# Side-chain changes in a nanobody designed against a Sphingomonas chungangi STAS/SEC14 domain-containing protein

Target, the STAS/SEC14 domain-containing protein: MIERVWDEETGIIYVSGLGEWTQADVDDHYSALRRMIGDLRREGKPIRVLSDISQATRQGYAREEHILTQMRRTFRAGDRVAMVTAGASDKAYVRSIVTGLDIAVFASKLPAEMWLLLDEVGAPPPSP

Starting nanobody, numbered sequentially like the target: QVQLVESGGGLVQAGGTLKLSCAASGSISNALAMAWYRQAPGKQRELVASISRDGRTIYADSVKGRFTISKDNAENTLYLRMNSLKPEDTAVYYCKAVRKEDGRIGYYWGQGTQVTVSS

Structure prediction before any mutation:
Amino acid sequence: MIERVWDEETGIIYVSGLGEWTQADVDDHYSALRRMIGDLRREGKPIRVLSDISQATRQGYAREEHILTQMRRTFRAGDRVAMVTAGASDKAYVRSIVTGLDIAVFASKLPAEMWLLLDEVGAPPPSP
Amino acid sequence: QVQLVESGGGLVQAGGTLKLSCAASGSISNALAMAWYRQAPGKQRELVASISRDGRTIYADSVKGRFTISKDNAENTLYLRMNSLKPEDTAVYYCKAVRKEDGRIGYYWGQGTQVTVSS
């Protein structure tokens, strides 16, 4: 099961992935996510995604390669994408899979959410 | 425009304690997040600690167990209590707030306060 929710208050798209996924689950998710992102881009809004996969199983090589293909088709430079895993072991595994993508991987949800909230990419600190 | 003003910096010997304050000109109760950053000479600015709207906190590994971030919504003030200070904590410390205003997200920085830790 994969769900997605736009949260206007935070400006974050929250994705929740539970258990094992079929190819149809993945395709339906990314089709809906691309529509949501498209609407936000037309409104001039930045794209910030928190994908919580901490309760997902490992999907296997073929499904993971398909997911990577979908990510490449969905995200652009300047988008901020955080993935949340169950812990340090899964963090290392997921990081190895997404190495070629501009995706941050976290072992818990709060650091990921704060990373998305606090980062105004390219903004310098105030200087004297 | 919301203003953030840091205070409480200064010179302290290694092992000492300081408490930084960041006074906001507007309400912080609805801030989505607030944080302390620091920048040492010749280095990039780094996150030190952050606090969410509901009071949950995160610390950089280098300061865990020594620093405590907190806020007082009634006083519109963010704090950083720094214990067991080390020379490597020497930096300018900056306050940051993230607020939702009129359907937009605003990012606000203070001008910074110097912390110097002597060996």

All structures and effects on binding described here were computed, not measured.

## Y107F

The predicted outcome of Y107F for engagement of the target was a large loss. The binder's Y107, in CDR3, had formed a hydrogen bond with target R48, and the variant could not be placed reliably on the target. Phenylalanine keeps the ring but lacks the hydroxyl, suggesting that a polar group mattered here.

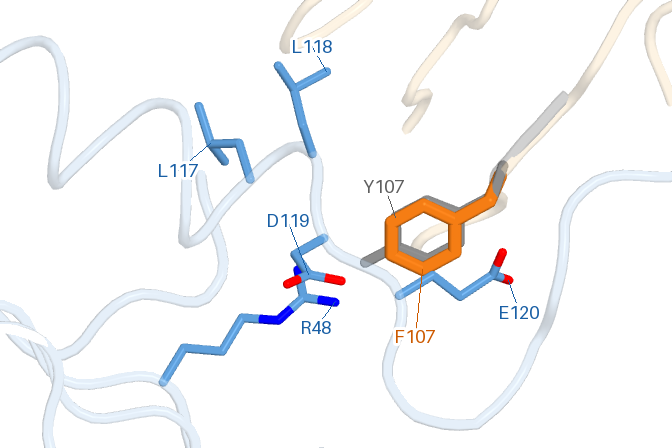
Y107F near target R48 and L117 to E120, with the old side chain gray, the new one orange and target residues blue. Only one of the repeated predictions is pictured each time, with dashes for its possible hydrogen bonds; the text counts only contacts that most of the models share.

## L32N/R53K

The computed affinity of the L32N/R53K variant fell far behind that of the working design, still the starting sequence. In CDR1, L32 had rested against target L117, while R53 in CDR2 had formed a salt bridge with target E9. Lysine keeps the charge but has less reach and fewer hydrogen-bond donors. No dependable complex emerged, and either change could have been responsible.

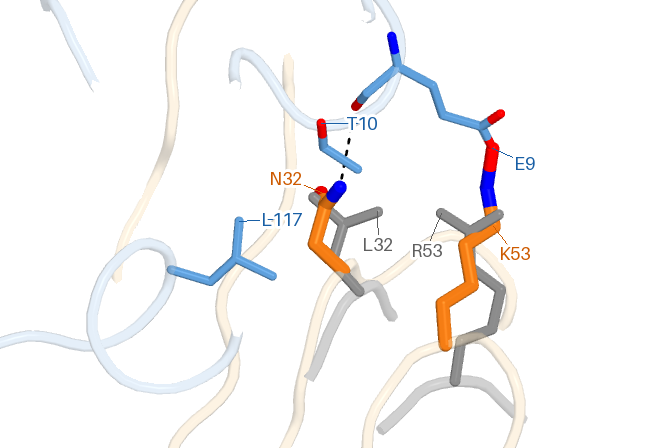
L32N/R53K beside target E9, T10 and L117.

## R56V/I105T

Swapping in R56V/I105T left a much weaker predicted binder. R56 in CDR2 had lain against target L110, and I105 in CDR3 had only grazed target T10. The variant's binding position was uncertain, and these modest earlier contacts did not explain so large an effect.

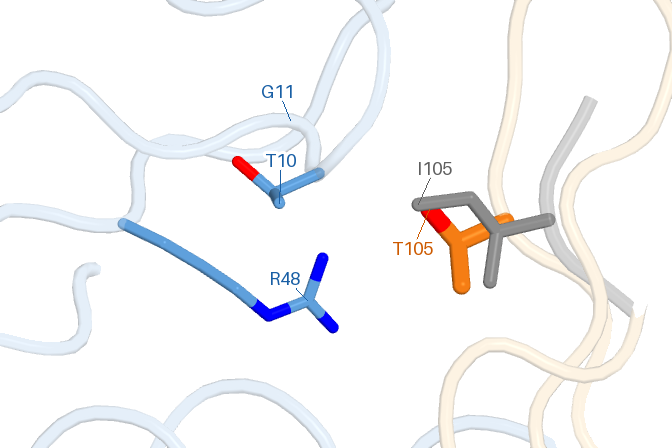
I105T with target T10, G11 and R48.

## I58L/Y107I

When I58L/Y107I was applied, modelled binding weakened sharply, leaving no trustworthy arrangement of the two chains. I58 in CDR2 had covered L110, P111 and M114 on a target helix, a fit that leucine's different branching might disturb. Isoleucine at binder position 107 also removed the group that bonded to target R48.

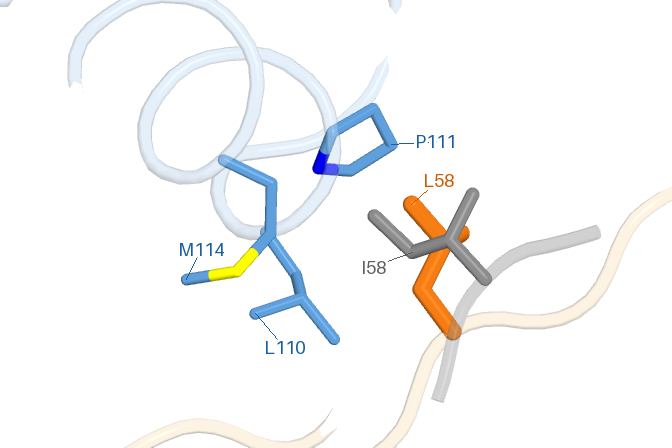
I58L against target L110, P111 and M114.

## I105V/Y107V

Predicted affinity after I105V/Y107V was reduced. The binder's V105 brushed target T10 much as isoleucine had, whereas V107 gave up the hydrogen bond to target R48 and found no lasting partner. Position 107 was therefore the likelier source of the loss.

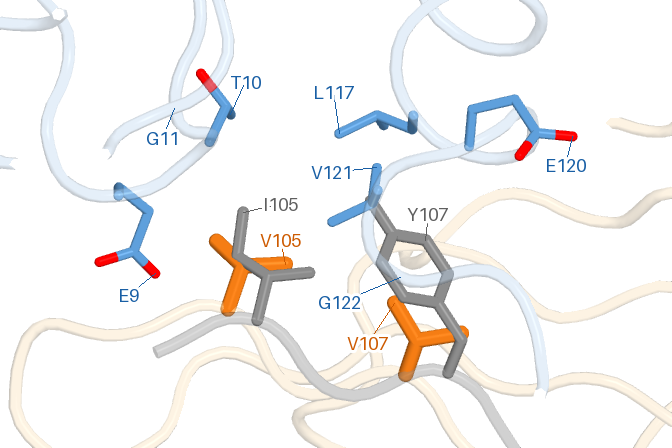
I105V/Y107V near target E9 to G11, L117 and E120 to G122.

## R56G

Relative to the working design, R56G made the predicted interaction stronger, and it was carried forward. The arginine had leaned on target L110, which glycine hardly reached. Since no contact was gained, the benefit may have come from removing a bulky, charged group beside a hydrophobic residue, or from greater backbone freedom in CDR2.

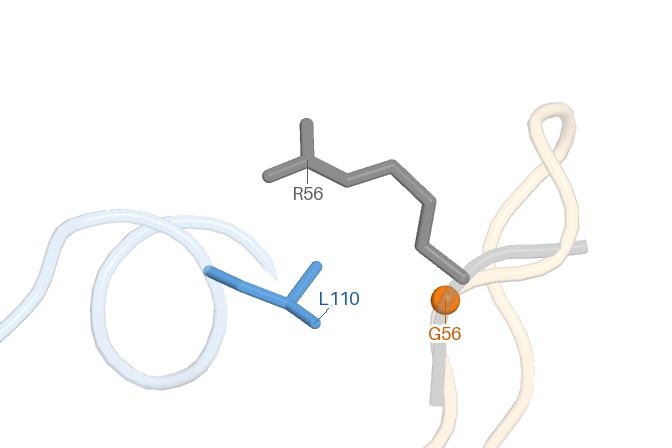
R56G next to target L110.

## S52W/G103Y

For S52W/G103Y, the computed outcome was a large loss. The small S52 in CDR2 had sat against target M114, and G103 in CDR3 had skimmed target E8 and K45. Aromatic rings at these sites may have crowded the interface, although the model gave no reliable complex in which to check this.

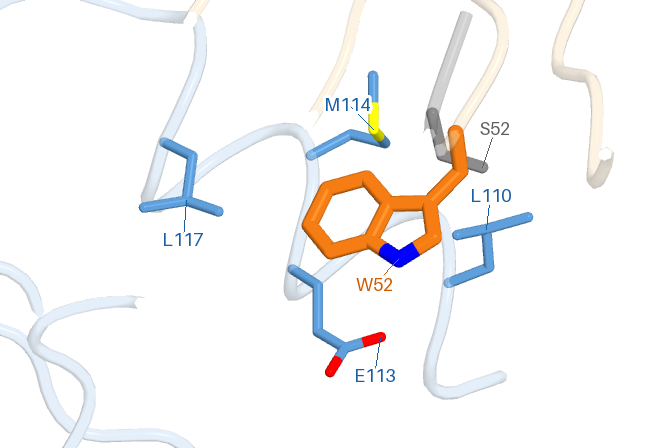
S52W among target L110, E113, M114 and L117.

## Y107I

The Y107I variant came out far behind the working design in predicted affinity. Tyrosine had bonded to target R48 and lain against D119, whereas isoleucine met only E120. Binder L32 gained contact with target T10, but framework L47 lost its hold on target L118. A purely nonpolar side chain seemed ill suited to these charged neighbours, and this change could by itself account for the earlier I58L/Y107I result.

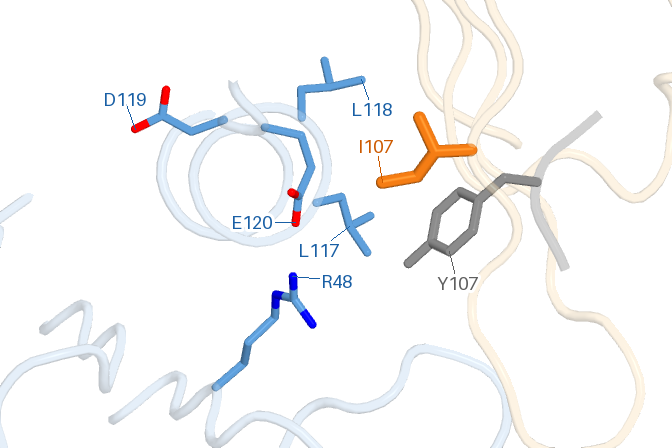
Y107I with target R48 and L117 to E120.

## K96V/K100D

Introducing K96V/K100D gave a far weaker binder in the model, with no well-defined placement. In CDR3, K96 had donated a hydrogen bond to the backbone of target L118, which a valine side chain cannot do. K100 had bonded to the backbone of target E8, paired with its charge and touched E9. Aspartate would probably be repelled by both glutamates, though the two changes were not separated.

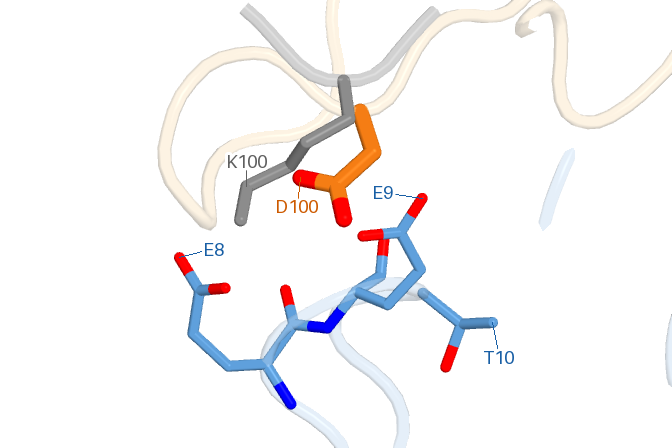
K100D near target E8, E9 and T10, with the variant laid onto the earlier design's pose.

## R104Q/Y107H

With R104Q/Y107H applied, predicted binding strengthened, and both changes joined R56G in the working design. Binder position 104 had no persistent target contact before or after. H107 exchanged tyrosine's bond to target R48 for one to the D119 backbone and nestled against L118, D119 and E120, while binder L32 gained contact with target T10. A compact polar ring plausibly suited the end of the target helix, but a contribution from R104Q could not be excluded.

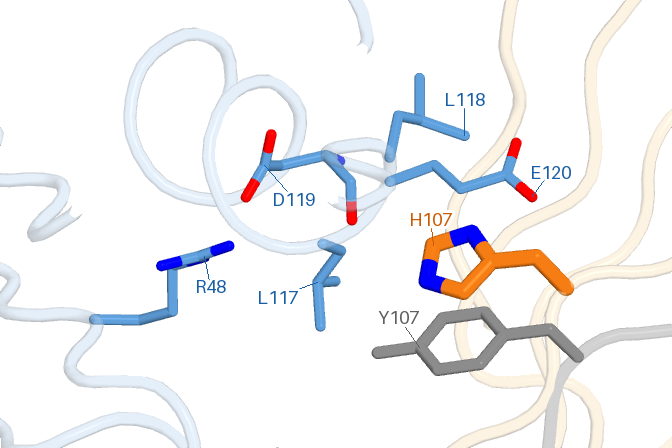
Y107H beside target R48 and L117 to E120.

## L32N/A33V

Computed affinity after L32N/A33V was essentially unchanged, and the pair was not kept. In CDR1, N32 replaced leucine's nonpolar contact with target E9 by a hydrogen bond to its backbone and still touched T10 and L117. V33 met target M114, L117 and L118, as alanine had. Binder S50 gained contact with target M114, but V98 lost target L118 and K100 lost its bond to the E8 backbone, so gains and losses may have cancelled. The tolerance of N32 here cast some suspicion on R53K in the earlier pairing.

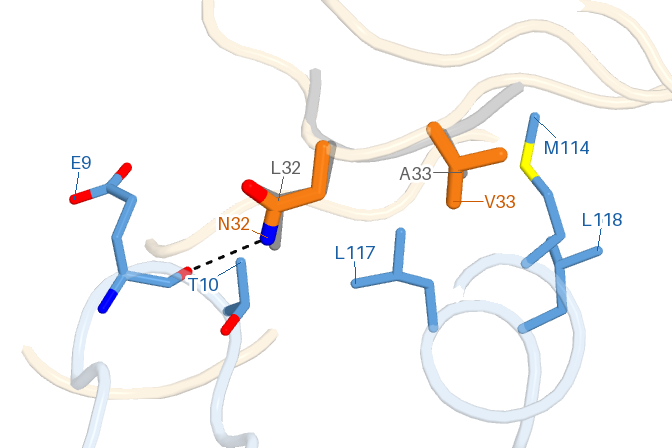
L32N/A33V facing target E9, T10, M114, L117 and L118.

## H107S

Compared with the working design, H107S made the modelled interaction weaker. Serine only grazed target D119, giving up histidine's backbone hydrogen bond and its contacts with L118 and E120. Binder V98 also lost touch with target L118. Polarity alone was apparently insufficient without the reach and surface of a ring.

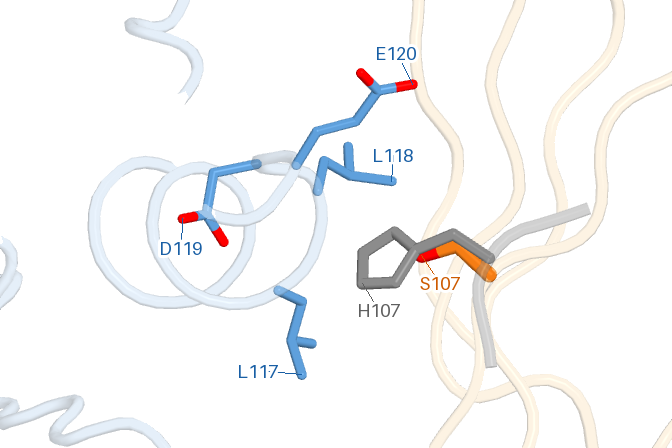
H107S next to target L117 to E120.

## S52T/K100W

S52T/K100W led to a large predicted loss in engagement. The binder's T52 still met target M114, while W100 kept a bond to the E8 backbone and spread over target W6, E9, T10, G11 and P46. Binder S50, Q104 and I105 also gained contacts. However, binder L32, A33 and H107 lost target E9, M114 and L118, respectively. The added bulk may have unsettled the central fit in exchange for less useful contacts at the edge.

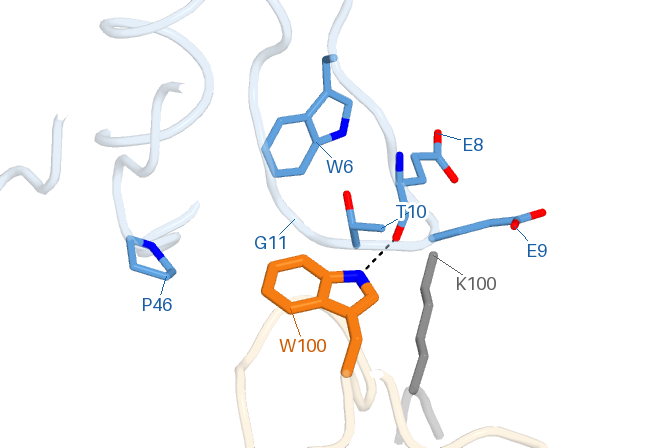
K100W among target W6, E8 to G11 and P46.

## L32Y/G56A

In predicted affinity, the L32Y/G56A variant trailed the working design, and the binder shifted on the target. Y32 left target E9 and T10 for E113 while retaining L117, and A56 met target P111. Framework Y37, Q44 and R45 gained contacts with target D119, V121 and G122, but binder A33 lost target L117 and I58 lost L110 and P111. Either enlargement could have displaced the CDRs along the helix.

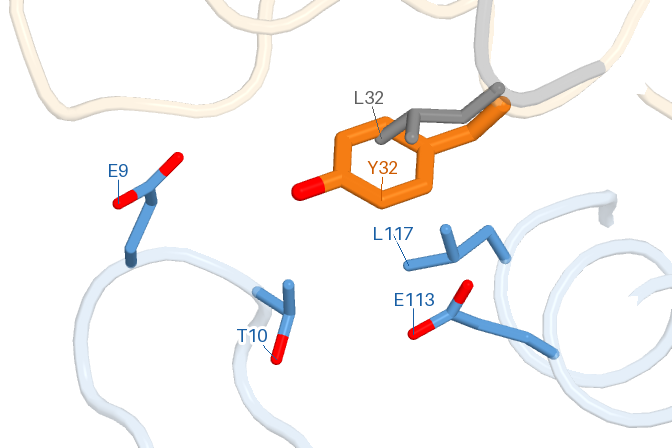
L32Y near target E9, T10, E113 and L117, with the old binder laid onto the new pose.

## A33R/V98D

Substituting A33R/V98D was predicted to leave a much poorer binder, whose position could not be established. Binder A33 had fitted against target M114, L117 and L118, and V98 in CDR3 against L118. Both changes brought charge to this hydrophobic patch, where burial would probably be costly.

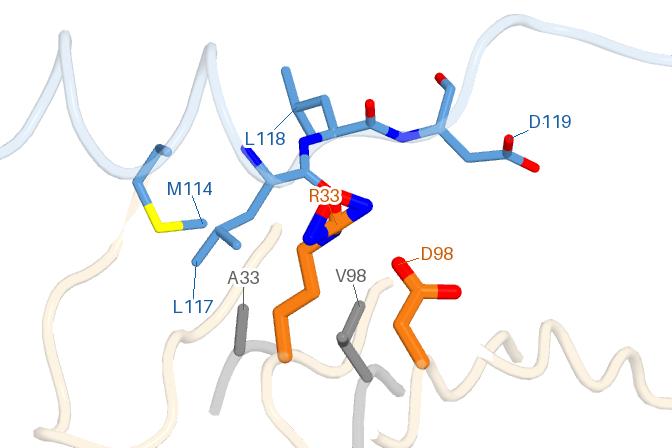
A33R/V98D opposite target M114, L117, L118 and D119.

## S52V/T57F

Under S52V/T57F, computed binding weakened greatly and no credible complex was obtained. In CDR2, S52 had adjoined target M114, while T57 had only just reached target L110. Tryptophan, threonine and valine at position 52 had each accompanied a large loss, consistent with a tight space, although each came with a second change.

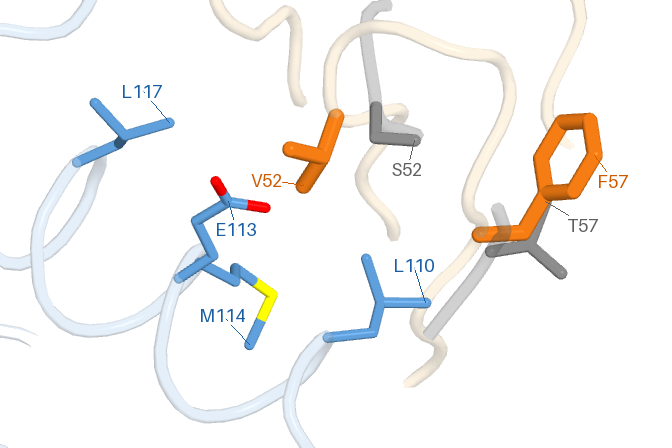
S52V/T57F alongside target L110, E113, M114 and L117.

## S50G/I58V

Expected affinity after S50G/I58V stayed about level, and the working design was retained. In CDR2, the shorter V58 still covered target L110, P111 and M114. G50 kept serine's faint contact with target M114 but not that with L118, and binder H107 also lost touch with L118. Both side chains could apparently be trimmed together at little net cost.

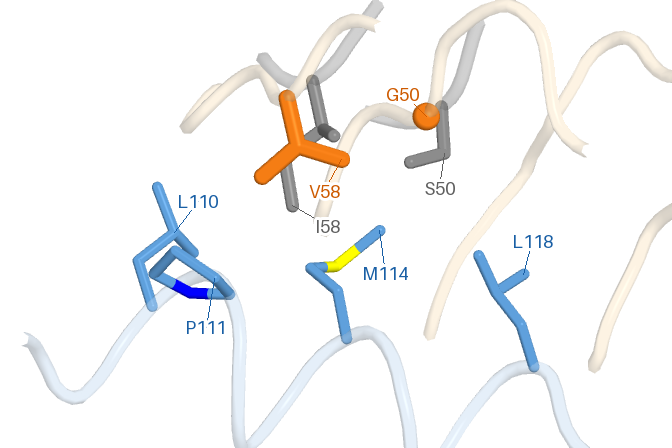
S50G/I58V against target L110, P111, M114 and L118.

## I58V/K100N

Against the working design, I58V/K100N made the predicted interaction stronger, and both changes were kept. Binder V58 preserved isoleucine's contacts with target L110, P111 and M114. Whereas K100 had bonded to the backbone of target E8, N100 bonded to the backbones of both E8 and E9. A short, neutral amide plausibly matched this loop better, although K100N was never examined alone.

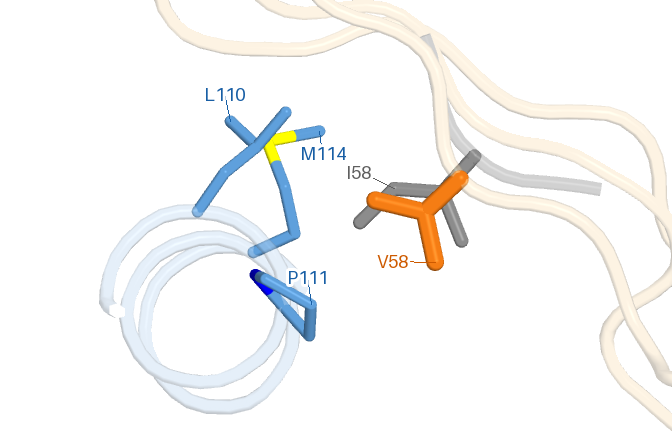
I58V with target L110, P111 and M114.

## The resulting design and what the target favors

The best design carried R56G/I58V/K100N/R104Q/Y107H. Its predicted binding was far stronger than that of the starting nanobody, and its interface was modelled with confidence.

Final sequence: QVQLVESGGGLVQAGGTLKLSCAASGSISNALAMAWYRQAPGKQRELVASISRDGGTVYADSVKGRFTISKDNAENTLYLRMNSLKPEDTAVYYCKAVRNEDGQIGHYWGQGTQVTVSS

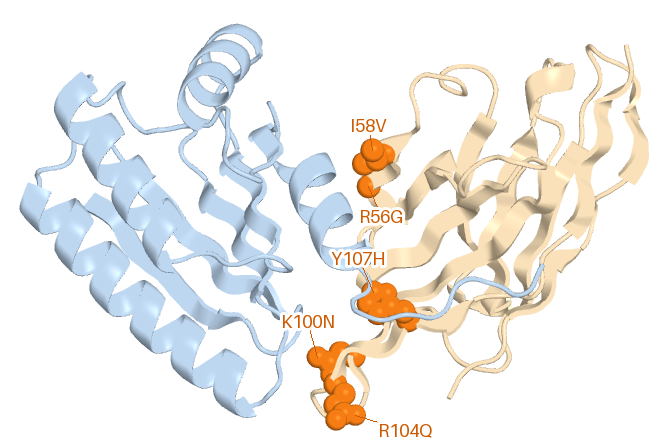
The whole final complex, with the target pale blue, the binder pale orange and side chains that differ from the start as orange spheres.

The predictions favored compact, mostly nonpolar side chains over the target's helical patch of L110, P111, M114, L117 and L118. Binder L32, A33, A35, L47, S52, V58 and V98 covered this surface. Valine or isoleucine served at position 58, and glycine was preferred to arginine at 56.

The acidic loops on either side favored polar partners. At target E8 and E9, binder R53 supplied a salt bridge to E9 and N100 supplied backbone hydrogen bonds. On the other side, binder K96 bonded to the L118 backbone and paired with E120, framework W109 bonded to E120, and H107 bonded to the D119 backbone. Position 107 did best with a ring able to form hydrogen bonds.

The predictions argued against nonpolar or very small residues at binder position 107. Less firmly, because the changes came in pairs, they disfavored charge at 33 and 98, aromatic bulk at 32 and 100, anything larger than serine at 52, and an acid facing target E8 and E9. Extra contacts at the periphery did not help predicted binding when the fit over the hydrophobic helix was loosened.